Interviewer: The target is a FIMAH domain-containing protein from Bacillaceae, with this sequence: MLNLFEGKEVFRDPTFINASYIKTLVEQFEEDGEIVNHGVARSLQAHLDTVVRFEKLEAAKRIVKHLQRFNKLLDKHKKDGLISEDAYNTLKTCTDSLIKKWQKDCNKDLGYQVDVE

The starting minibinder is: QSIRRRIIRALARLAIQIRSLKRQIRVLKAARESGGASRAIERRLTVLKRQLRAARRRQRRLFLQLLQMQ

Structure prediction before any mutation:
Amino acid sequence: MLNLFEGKEVFRDPTFINASYIKTLVEQFEEDGEIVNHGVARSLQAHLDTVVRFEKLEAAKRIVKHLQRFNKLLDKHKKDGLISEDAYNTLKTCTDSLIKKWQKDCNKDLGYQVDVE
Amino acid sequence: QSIRRRIIRALARLAIQIRSLKRQIRVLKAARESGGASRAIERRLTVLKRQLRAARRRQRRLFLQLLQMQ
Repeated sequence: MLNLFEGKEVFRDPTFINASYIKTLVEQFEEDGEIVNHGVARSLQAHLDTVVRFEKLEAAKRIVKHLQRFNKLLDKHKKDGLISEDAYNTLKTCTDSLIKKWQKDCNKDLGYQVDVE
Repeated sequence: QSIRRRIIRALARLAIQIRSLKRQIRVLKAARESGGASRAIERRLTVLKRQLRAARRRQRRLFLQLLQMQ
């Protein structure tokens, strides 16, 4: 169907977002010079690799927690001038969307306990 | 939805364009390595890299637009 990046997995549904997609954005921003150095890019990639593992386990609470830490790292790098405004806004928007997706799964996992109708 | 379908088609065209630009860059980089750098090769690479950045920026903008429509 749709392939947005360099022979990466075909993107079939634009609303299907995961950590692997965000990883491709980091690669793209580094190539374009919007992430200042390789160390920053590798650090971001390492965090996203961890999220990929949690996604395979469907570990919603761990995914959300680690993505929130990833957001804090994005904030720090933006403040330090290590990533551009465009890279920050794009990565944060995608990350927030992924957090919202998995936060619904957290509530769903415990829904019968906290659901008041 | 008509707007959503238009964006998806635009993303498909951009994907083709991006693959083509990356291929051309790869070919020129290989030529530079084997045949030595030239001013013409460097100029062409600069243009292609600029075009690739622009296409990727447009692709990201369209993707975010789709993401926000859900």

Designer: Every structure and binding outcome here is a prediction, with no measurement behind it.

Interviewer: The first trial pairs Lys22Glu with Arg56Phe in the binder. What happens?

Designer: Predicted affinity is far lower, and no reliable pose emerges. In the parent, Lys22 on helix 1 forms a salt bridge with the target's Glu6, while Arg56 on helix 2 lies against the target's Gln28 and pairs with its Glu31 and Asp32. Both substitutions remove positive charge beside acidic residues, a plausible cost, but their effects can't be separated.

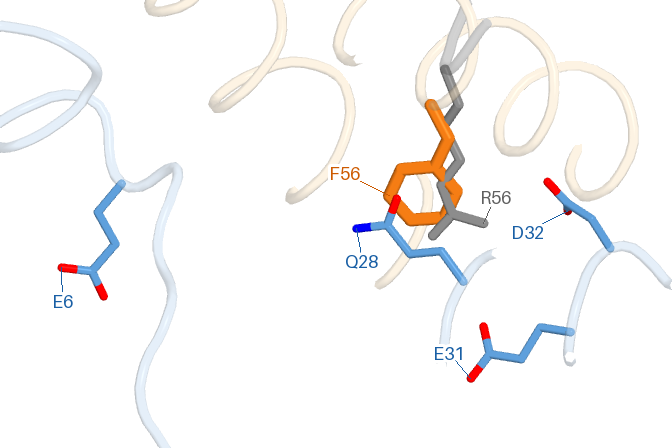
Arg56Phe with the target's Glu6, Gln28, Glu31 and Asp32; close-ups show the old side chain in gray, the new in orange and target residues in blue. Dashes in these pictures mark polar contacts in a single prediction; the text counts only contacts that most of the models share.

Interviewer: What about Leu66Tyr, on helix 2?

Designer: It scores level with the parent. Leucine rests on the target's loop at Pro14, and the longer tyrosine also reaches Thr15. The extra contact brings no clear gain, so the parent stays.

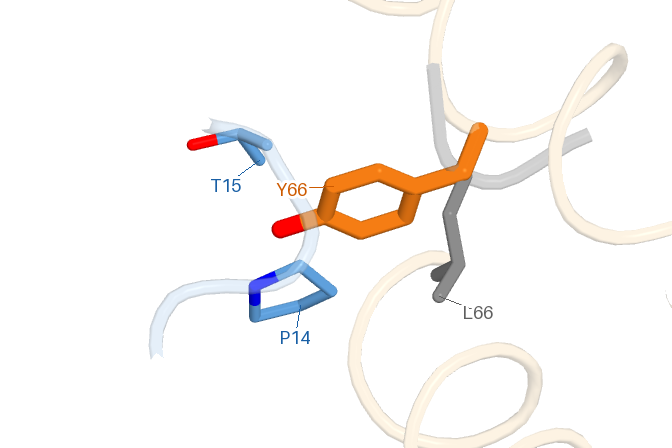
Leu66Tyr with the target's Pro14 and Thr15.

Interviewer: And Arg56Leu together with Gln70Phe?

Designer: The pair is predicted to destabilize the complex severely, leaving no trustworthy pose. Leucine cannot reproduce arginine's salt bridges to the target's Glu31 and Asp32. Gln70, at the binder's C-terminus, only grazes the target's Thr15 in the parent. Position 56 has more to lose, though either substitution could be responsible.

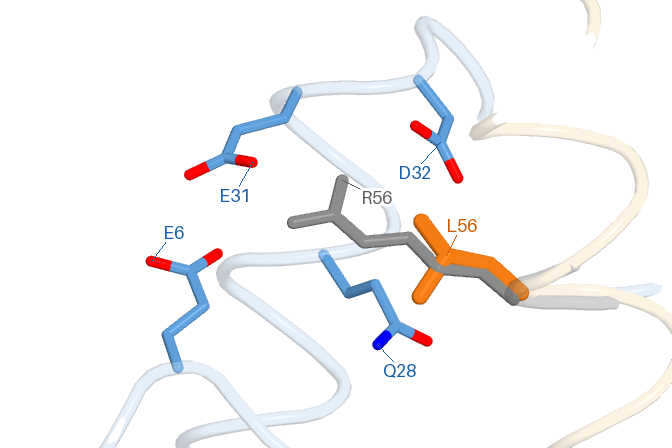
Arg56Leu, overlaid on the parent's pose, with the target's Glu6, Gln28, Glu31 and Asp32.

Interviewer: How does Ala15Leu fare, on helix 1?

Designer: It outperforms the parent in silico and takes its place. Alanine has no lasting contact with the target, whereas leucine reaches the target's Leu2. The pose also moves: the binder's Phe63, Leu66 and Leu67 all gain contact with the target's Thr15, while Phe63 leaves its Phe11 and Leu67 leaves its Cys94. The benefit may come from the added hydrophobic surface, the new seating or both.

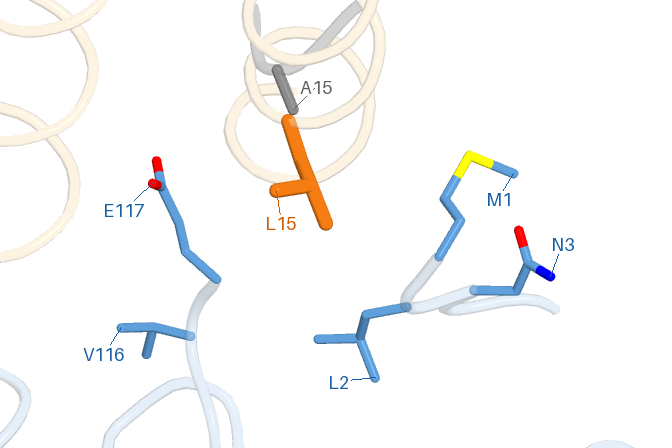
Ala15Leu with the target's Met1, Leu2, Asn3, Val116 and Glu117.

Interviewer: What follows from Arg4Ala with Gln70Trp?

Designer: That variant scores far below the parent. Arg4 only brushes the target's Thr15, and alanine makes no stable contact. Gln70 hydrogen-bonds to Thr15 in this parent; tryptophan lies against Pro14 and Thr15 without that bond. As the pose shifts, the binder's Phe63 and Leu66 lose Thr15 and its Arg60 loses a hydrogen bond to the target's Gln28. A regained salt bridge from the binder's Arg56 to Asp32 apparently cannot compensate.

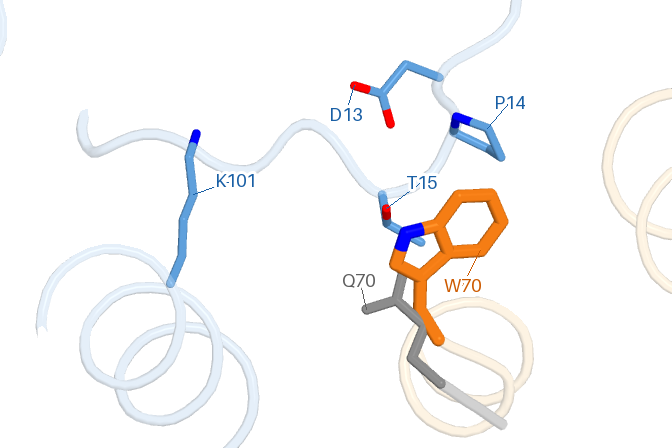
Gln70Trp with the target's Asp13, Pro14, Thr15 and Lys101.

Interviewer: What does Arg56Tyr do by itself?

Designer: Predicted affinity is much lower, and the binder can't be placed reliably. The parent's arginine lies along the target's Gln28 and forms a salt bridge with Glu31. With nothing else changed, the loss belongs to this position. A rigid aromatic ring may fit poorly against that polar stretch of helix.

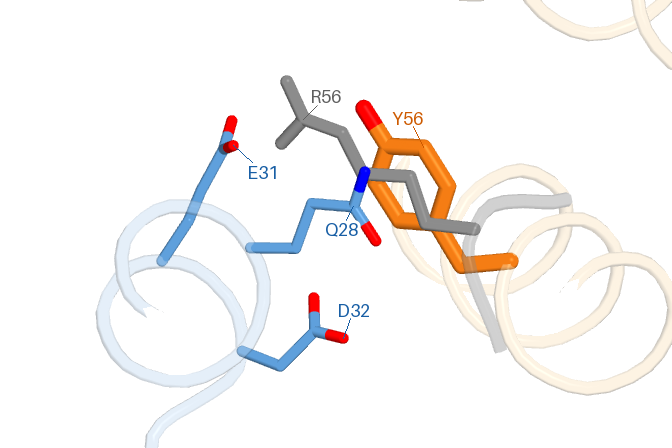
Arg56Tyr with the target's Gln28, Glu31 and Asp32.

Interviewer: Suppose Phe63Leu comes with Leu66Met.

Designer: Together they underperform the parent in silico. Phe63 covers the target's Thr15, Ile17 and Tyr21, and the smaller leucine keeps only Ile17 and Tyr21. Methionine at 66 holds Thr15 but gives up Pro14. Both remain hydrophobic, so thinner coverage of the target's loop is a likely explanation, without singling out either one.

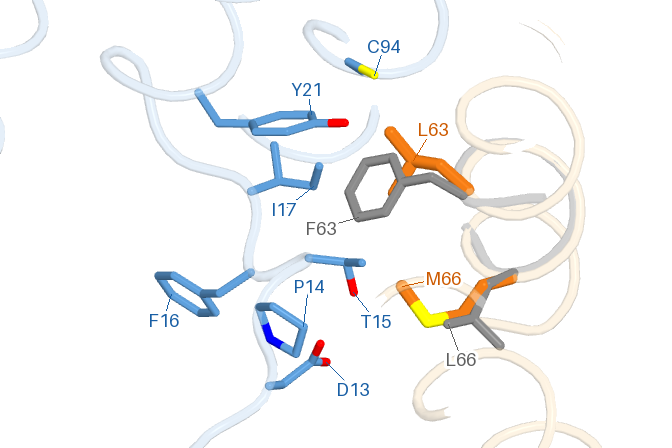
Phe63Leu and Leu66Met with target residues including Pro14, Thr15, Ile17 and Tyr21.

Interviewer: Does Arg19Asn, on helix 1, change anything?

Designer: Predicted affinity is essentially unchanged, and the parent is kept. Arginine just skims the target's Met1, and asparagine has no persistent partner, so there seems to be little at stake here.

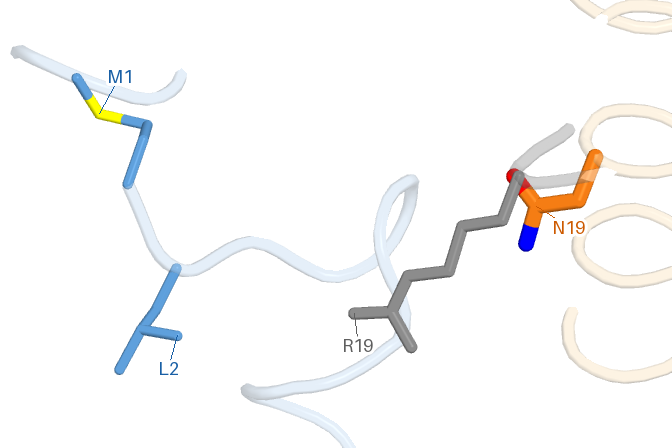
Arg19Asn with the target's Met1 and Leu2.

Interviewer: And Arg60Val, on helix 2?

Designer: It is predicted to destabilize the complex greatly, with no dependable pose. Arg60 does double duty in the parent, lying against the target's Leu25 and Phe29 while hydrogen-bonding to Gln28. Arginine suits such a spot because it has a long nonpolar stem and a polar tip. Valine probably lacks the reach, and its side chain cannot hydrogen-bond.

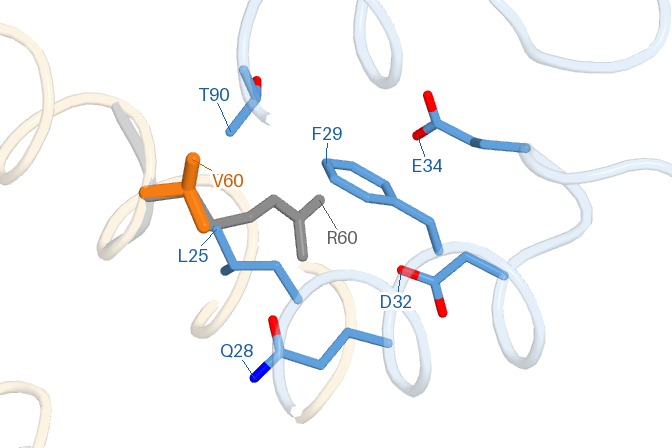
Arg60Val, overlaid on the parent's pose, with target residues including Leu25, Gln28, Phe29 and Asp32.

Interviewer: How about Leu64Val, a helical turn further along?

Designer: This one scores above the parent and is carried forward alongside Leu15. Valine sits on the target's Thr90 and Thr93, just as leucine does. The difference is in its neighbors: the binder's Phe63 now reaches the target's Cys94, and Leu67 reaches Cys94 and Ser97. I infer that the shorter side chain lets helix 2 settle closer to the target's helix.

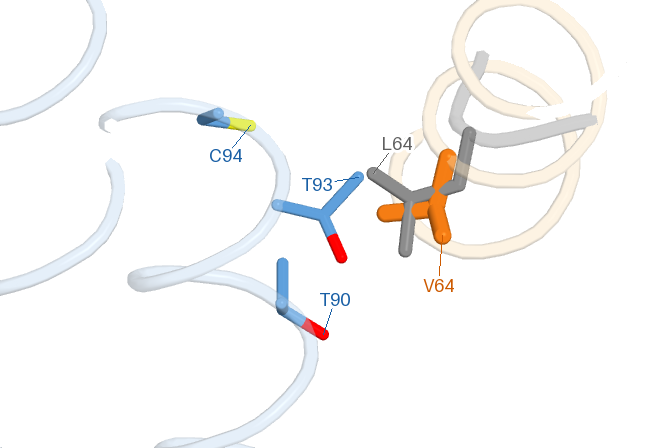
Leu64Val with the target's Thr90, Thr93 and Cys94.

Interviewer: What is the result for Ile8Leu, on helix 1?

Designer: Predicted affinity is lower, so isoleucine stays. Both side chains touch the target's Pro14, and the contacts don't account for the difference.

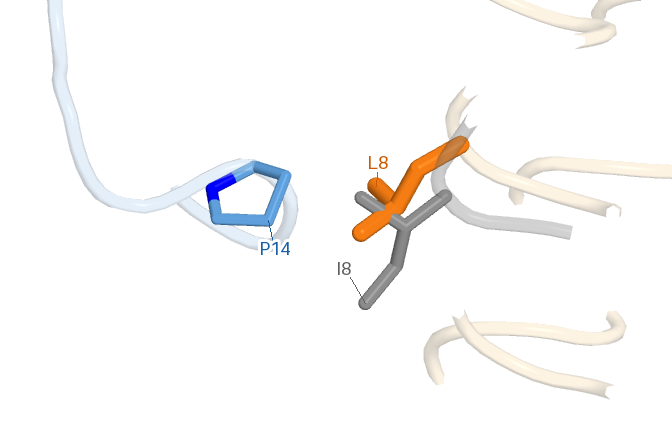
Ile8Leu with the target's Pro14.

Interviewer: And for Leu67Tyr, near the end of helix 2?

Designer: It underperforms badly in silico and yields no credible pose. Leu67 fits between the target's loop at Thr15 and its helix at Thr93, Cys94 and Ser97. That space may be too confined for a longer, rigid ring carrying a hydroxyl.

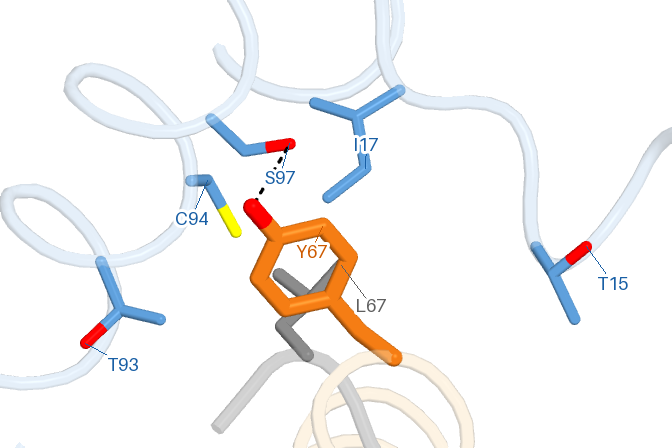
Leu67Tyr with the target's Thr15, Ile17, Thr93, Cys94 and Ser97.

Interviewer: What happens when Ala12Val joins Val64Tyr?

Designer: The variant scores well below the parent, by a large margin, and its placement is uncertain. Ala12 has no consistent target contact in the parent, while Val64 rests on the target's Thr90 and Thr93. Since valine scores above leucine at 64, crowding by tyrosine is a reasonable guess, but the substitution at 12 may contribute.

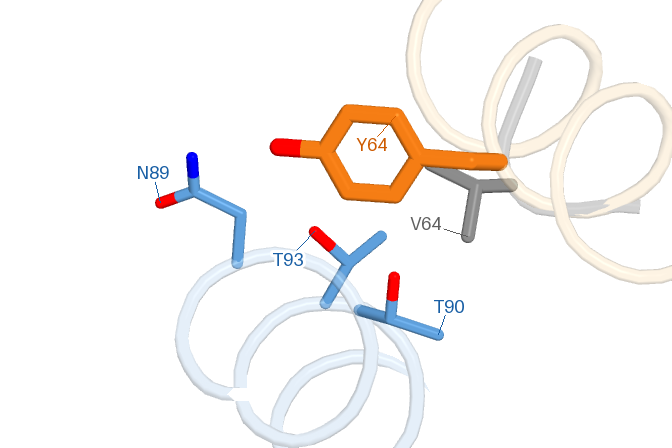
Val64Tyr, overlaid on the parent's pose, with the target's Asn89, Thr90 and Thr93.

Interviewer: Take Arg60Ser with Phe63Tyr.

Designer: These are predicted to destabilize the complex, and the parent stands. Serine touches only the target's Thr90, giving up arginine's packing on Leu25 and Phe29, its hydrogen bond to Gln28 and its salt bridge to Asp32. Tyr63 keeps the target's Ile17, Tyr21 and Cys94, loses Thr15, and hydrogen-bonds to the backbone of Pro14 and Phe16. In the shifted pose, the binder's Arg56 and Arg61 pair with the target's Asp32 and Asp86 respectively, while Leu67 trades Ser97 for Ile17. Losing Arg60 may outweigh the new bonds; tyrosine's own effect remains unknown.

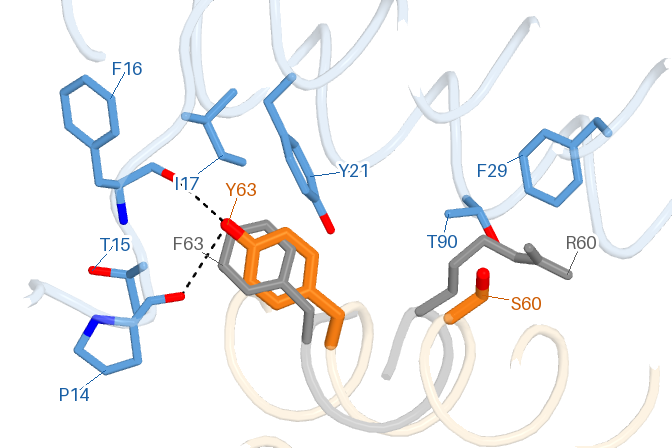
Phe63Tyr and Arg60Ser with target residues including Pro14, Phe16, Tyr21, Phe29 and Thr90.

Interviewer: What does Gln1Ser do, at the binder's N-terminus?

Designer: It scores about even with the parent and isn't adopted. Neither side chain engages the target in any sustained way.

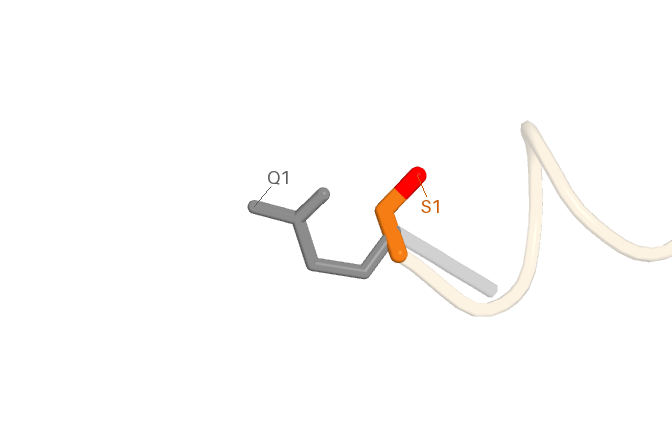
Gln1Ser, with no target residue near enough to be drawn.

Interviewer: How does Leu67Tyr behave when combined with Ala12Phe?

Designer: Predicted affinity is far lower, and no convincing pose appears. Tyrosine again replaces the leucine nestled against the target's Thr15, Thr93, Cys94 and Ser97. That substitution causes a large drop alone, so we learn only that phenylalanine at 12 doesn't rescue it.

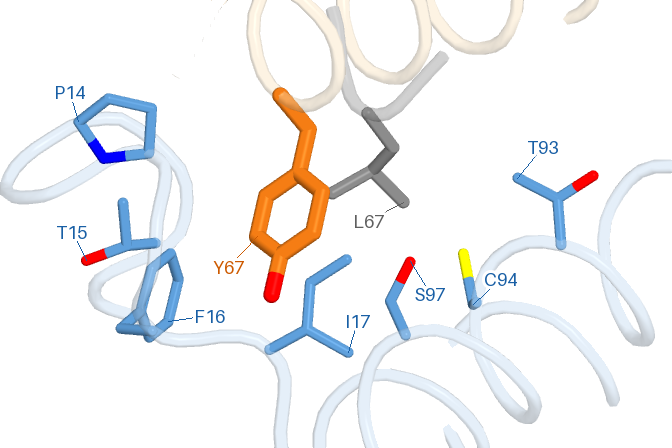
Leu67Tyr with target residues including Thr15, Thr93, Cys94 and Ser97.

Interviewer: What about Arg56Lys plus Gln70Ile?

Designer: In silico the pair greatly underperforms, with no pose to rely on. In this parent, Arg56 simply lies against the target's Gln28, and Gln70 has only a glancing contact with its Lys100. Those contacts don't explain so large a loss. Keeping a positive charge at 56 is not enough for this variant, although isoleucine at 70 could be the cause.

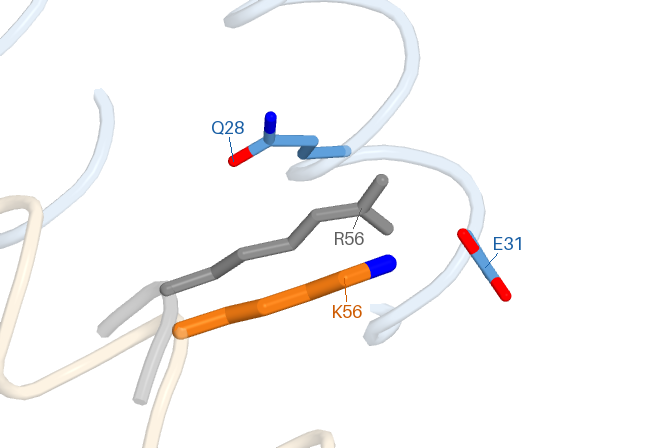
Arg56Lys with the target's Gln28 and Glu31.

Interviewer: And Arg56Gln with Leu66Tyr?

Designer: They are predicted to stabilize the complex, and this variant becomes the parent. Glutamine keeps the contact with the target's Gln28, while Tyr66 holds Thr15 and releases Pro14. The pose adjusts so that the binder's Gln59 hydrogen-bonds to the target's Tyr21 and its Ala12 meets Pro14. Meanwhile the binder's Ile8, Arg53 and Leu67 lose the target's Pro14, Asp32 and Thr15 respectively. Leu66Tyr alone is neutral, but on an earlier parent, so neither substitution can take sole credit. The result does suggest that position 56 can do without a charge.

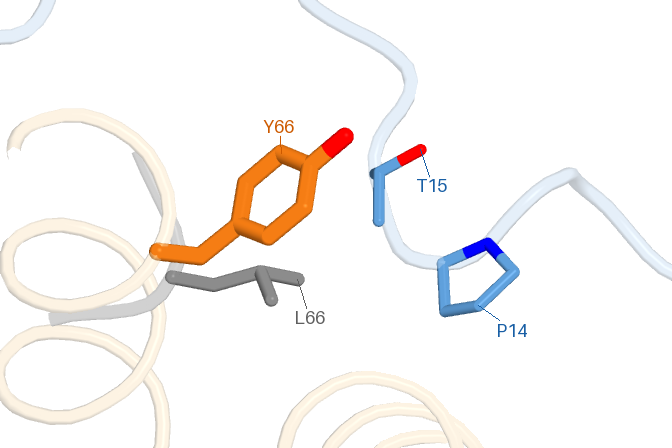
Leu66Tyr with the target's Pro14 and Thr15.

Interviewer: Which design is best overall?

Designer: That one, carrying Ala15Leu, Arg56Gln, Leu64Val and Leu66Tyr. It scores far above the starting design, and its interface is modelled with confidence. Its sequence is: QSIRRRIIRALARLLIQIRSLKRQIRVLKAARESGGASRAIERRLTVLKRQLRAAQRRQRRLFVQYLQMQ

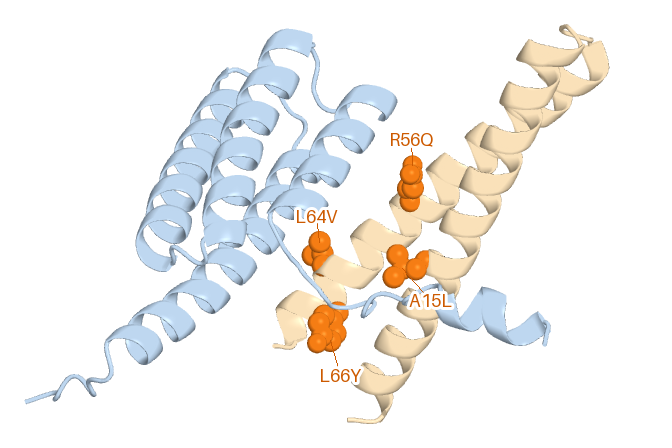
The final complex, with the target in pale blue, the binder in pale orange and side chains that differ from the start as orange spheres.

Interviewer: So what does this target want from a binder?

Designer: The predictions favor an interface carried mainly by helix 2, with a polar end and a hydrophobic end. At the polar end, they favor arginine at 60, which lies on the target's Leu25 and Phe29, hydrogen-bonds to Gln28 and forms salt bridges with Asp32 and Glu34. In the best design, the binder's Arg57 also pairs with Asp32, and its Gln59 bonds to the target's Tyr21. Position 56 does best with glutamine or arginine against Gln28.

At the hydrophobic end, they favor phenylalanine at 63 against the target's Thr15, Ile17, Tyr21 and Cys94, a compact valine at 64 on Thr90 and Thr93, and leucine at 67 on Thr93, Cys94 and Ser97. Position 66 accepts leucine or tyrosine beside the target's loop. On helix 1, they favor isoleucine over leucine at 8, and leucine at 15, which ends up with Ala12 against the target's Pro14. Binder positions 1 and 19 seem to matter little.

They disfavor short side chains at 60 and tyrosine at 56 or 67. Other hydrophobic residues at 56, tyrosine at 64 and large hydrophobic residues at 70 also look risky, though that evidence comes only from paired substitutions.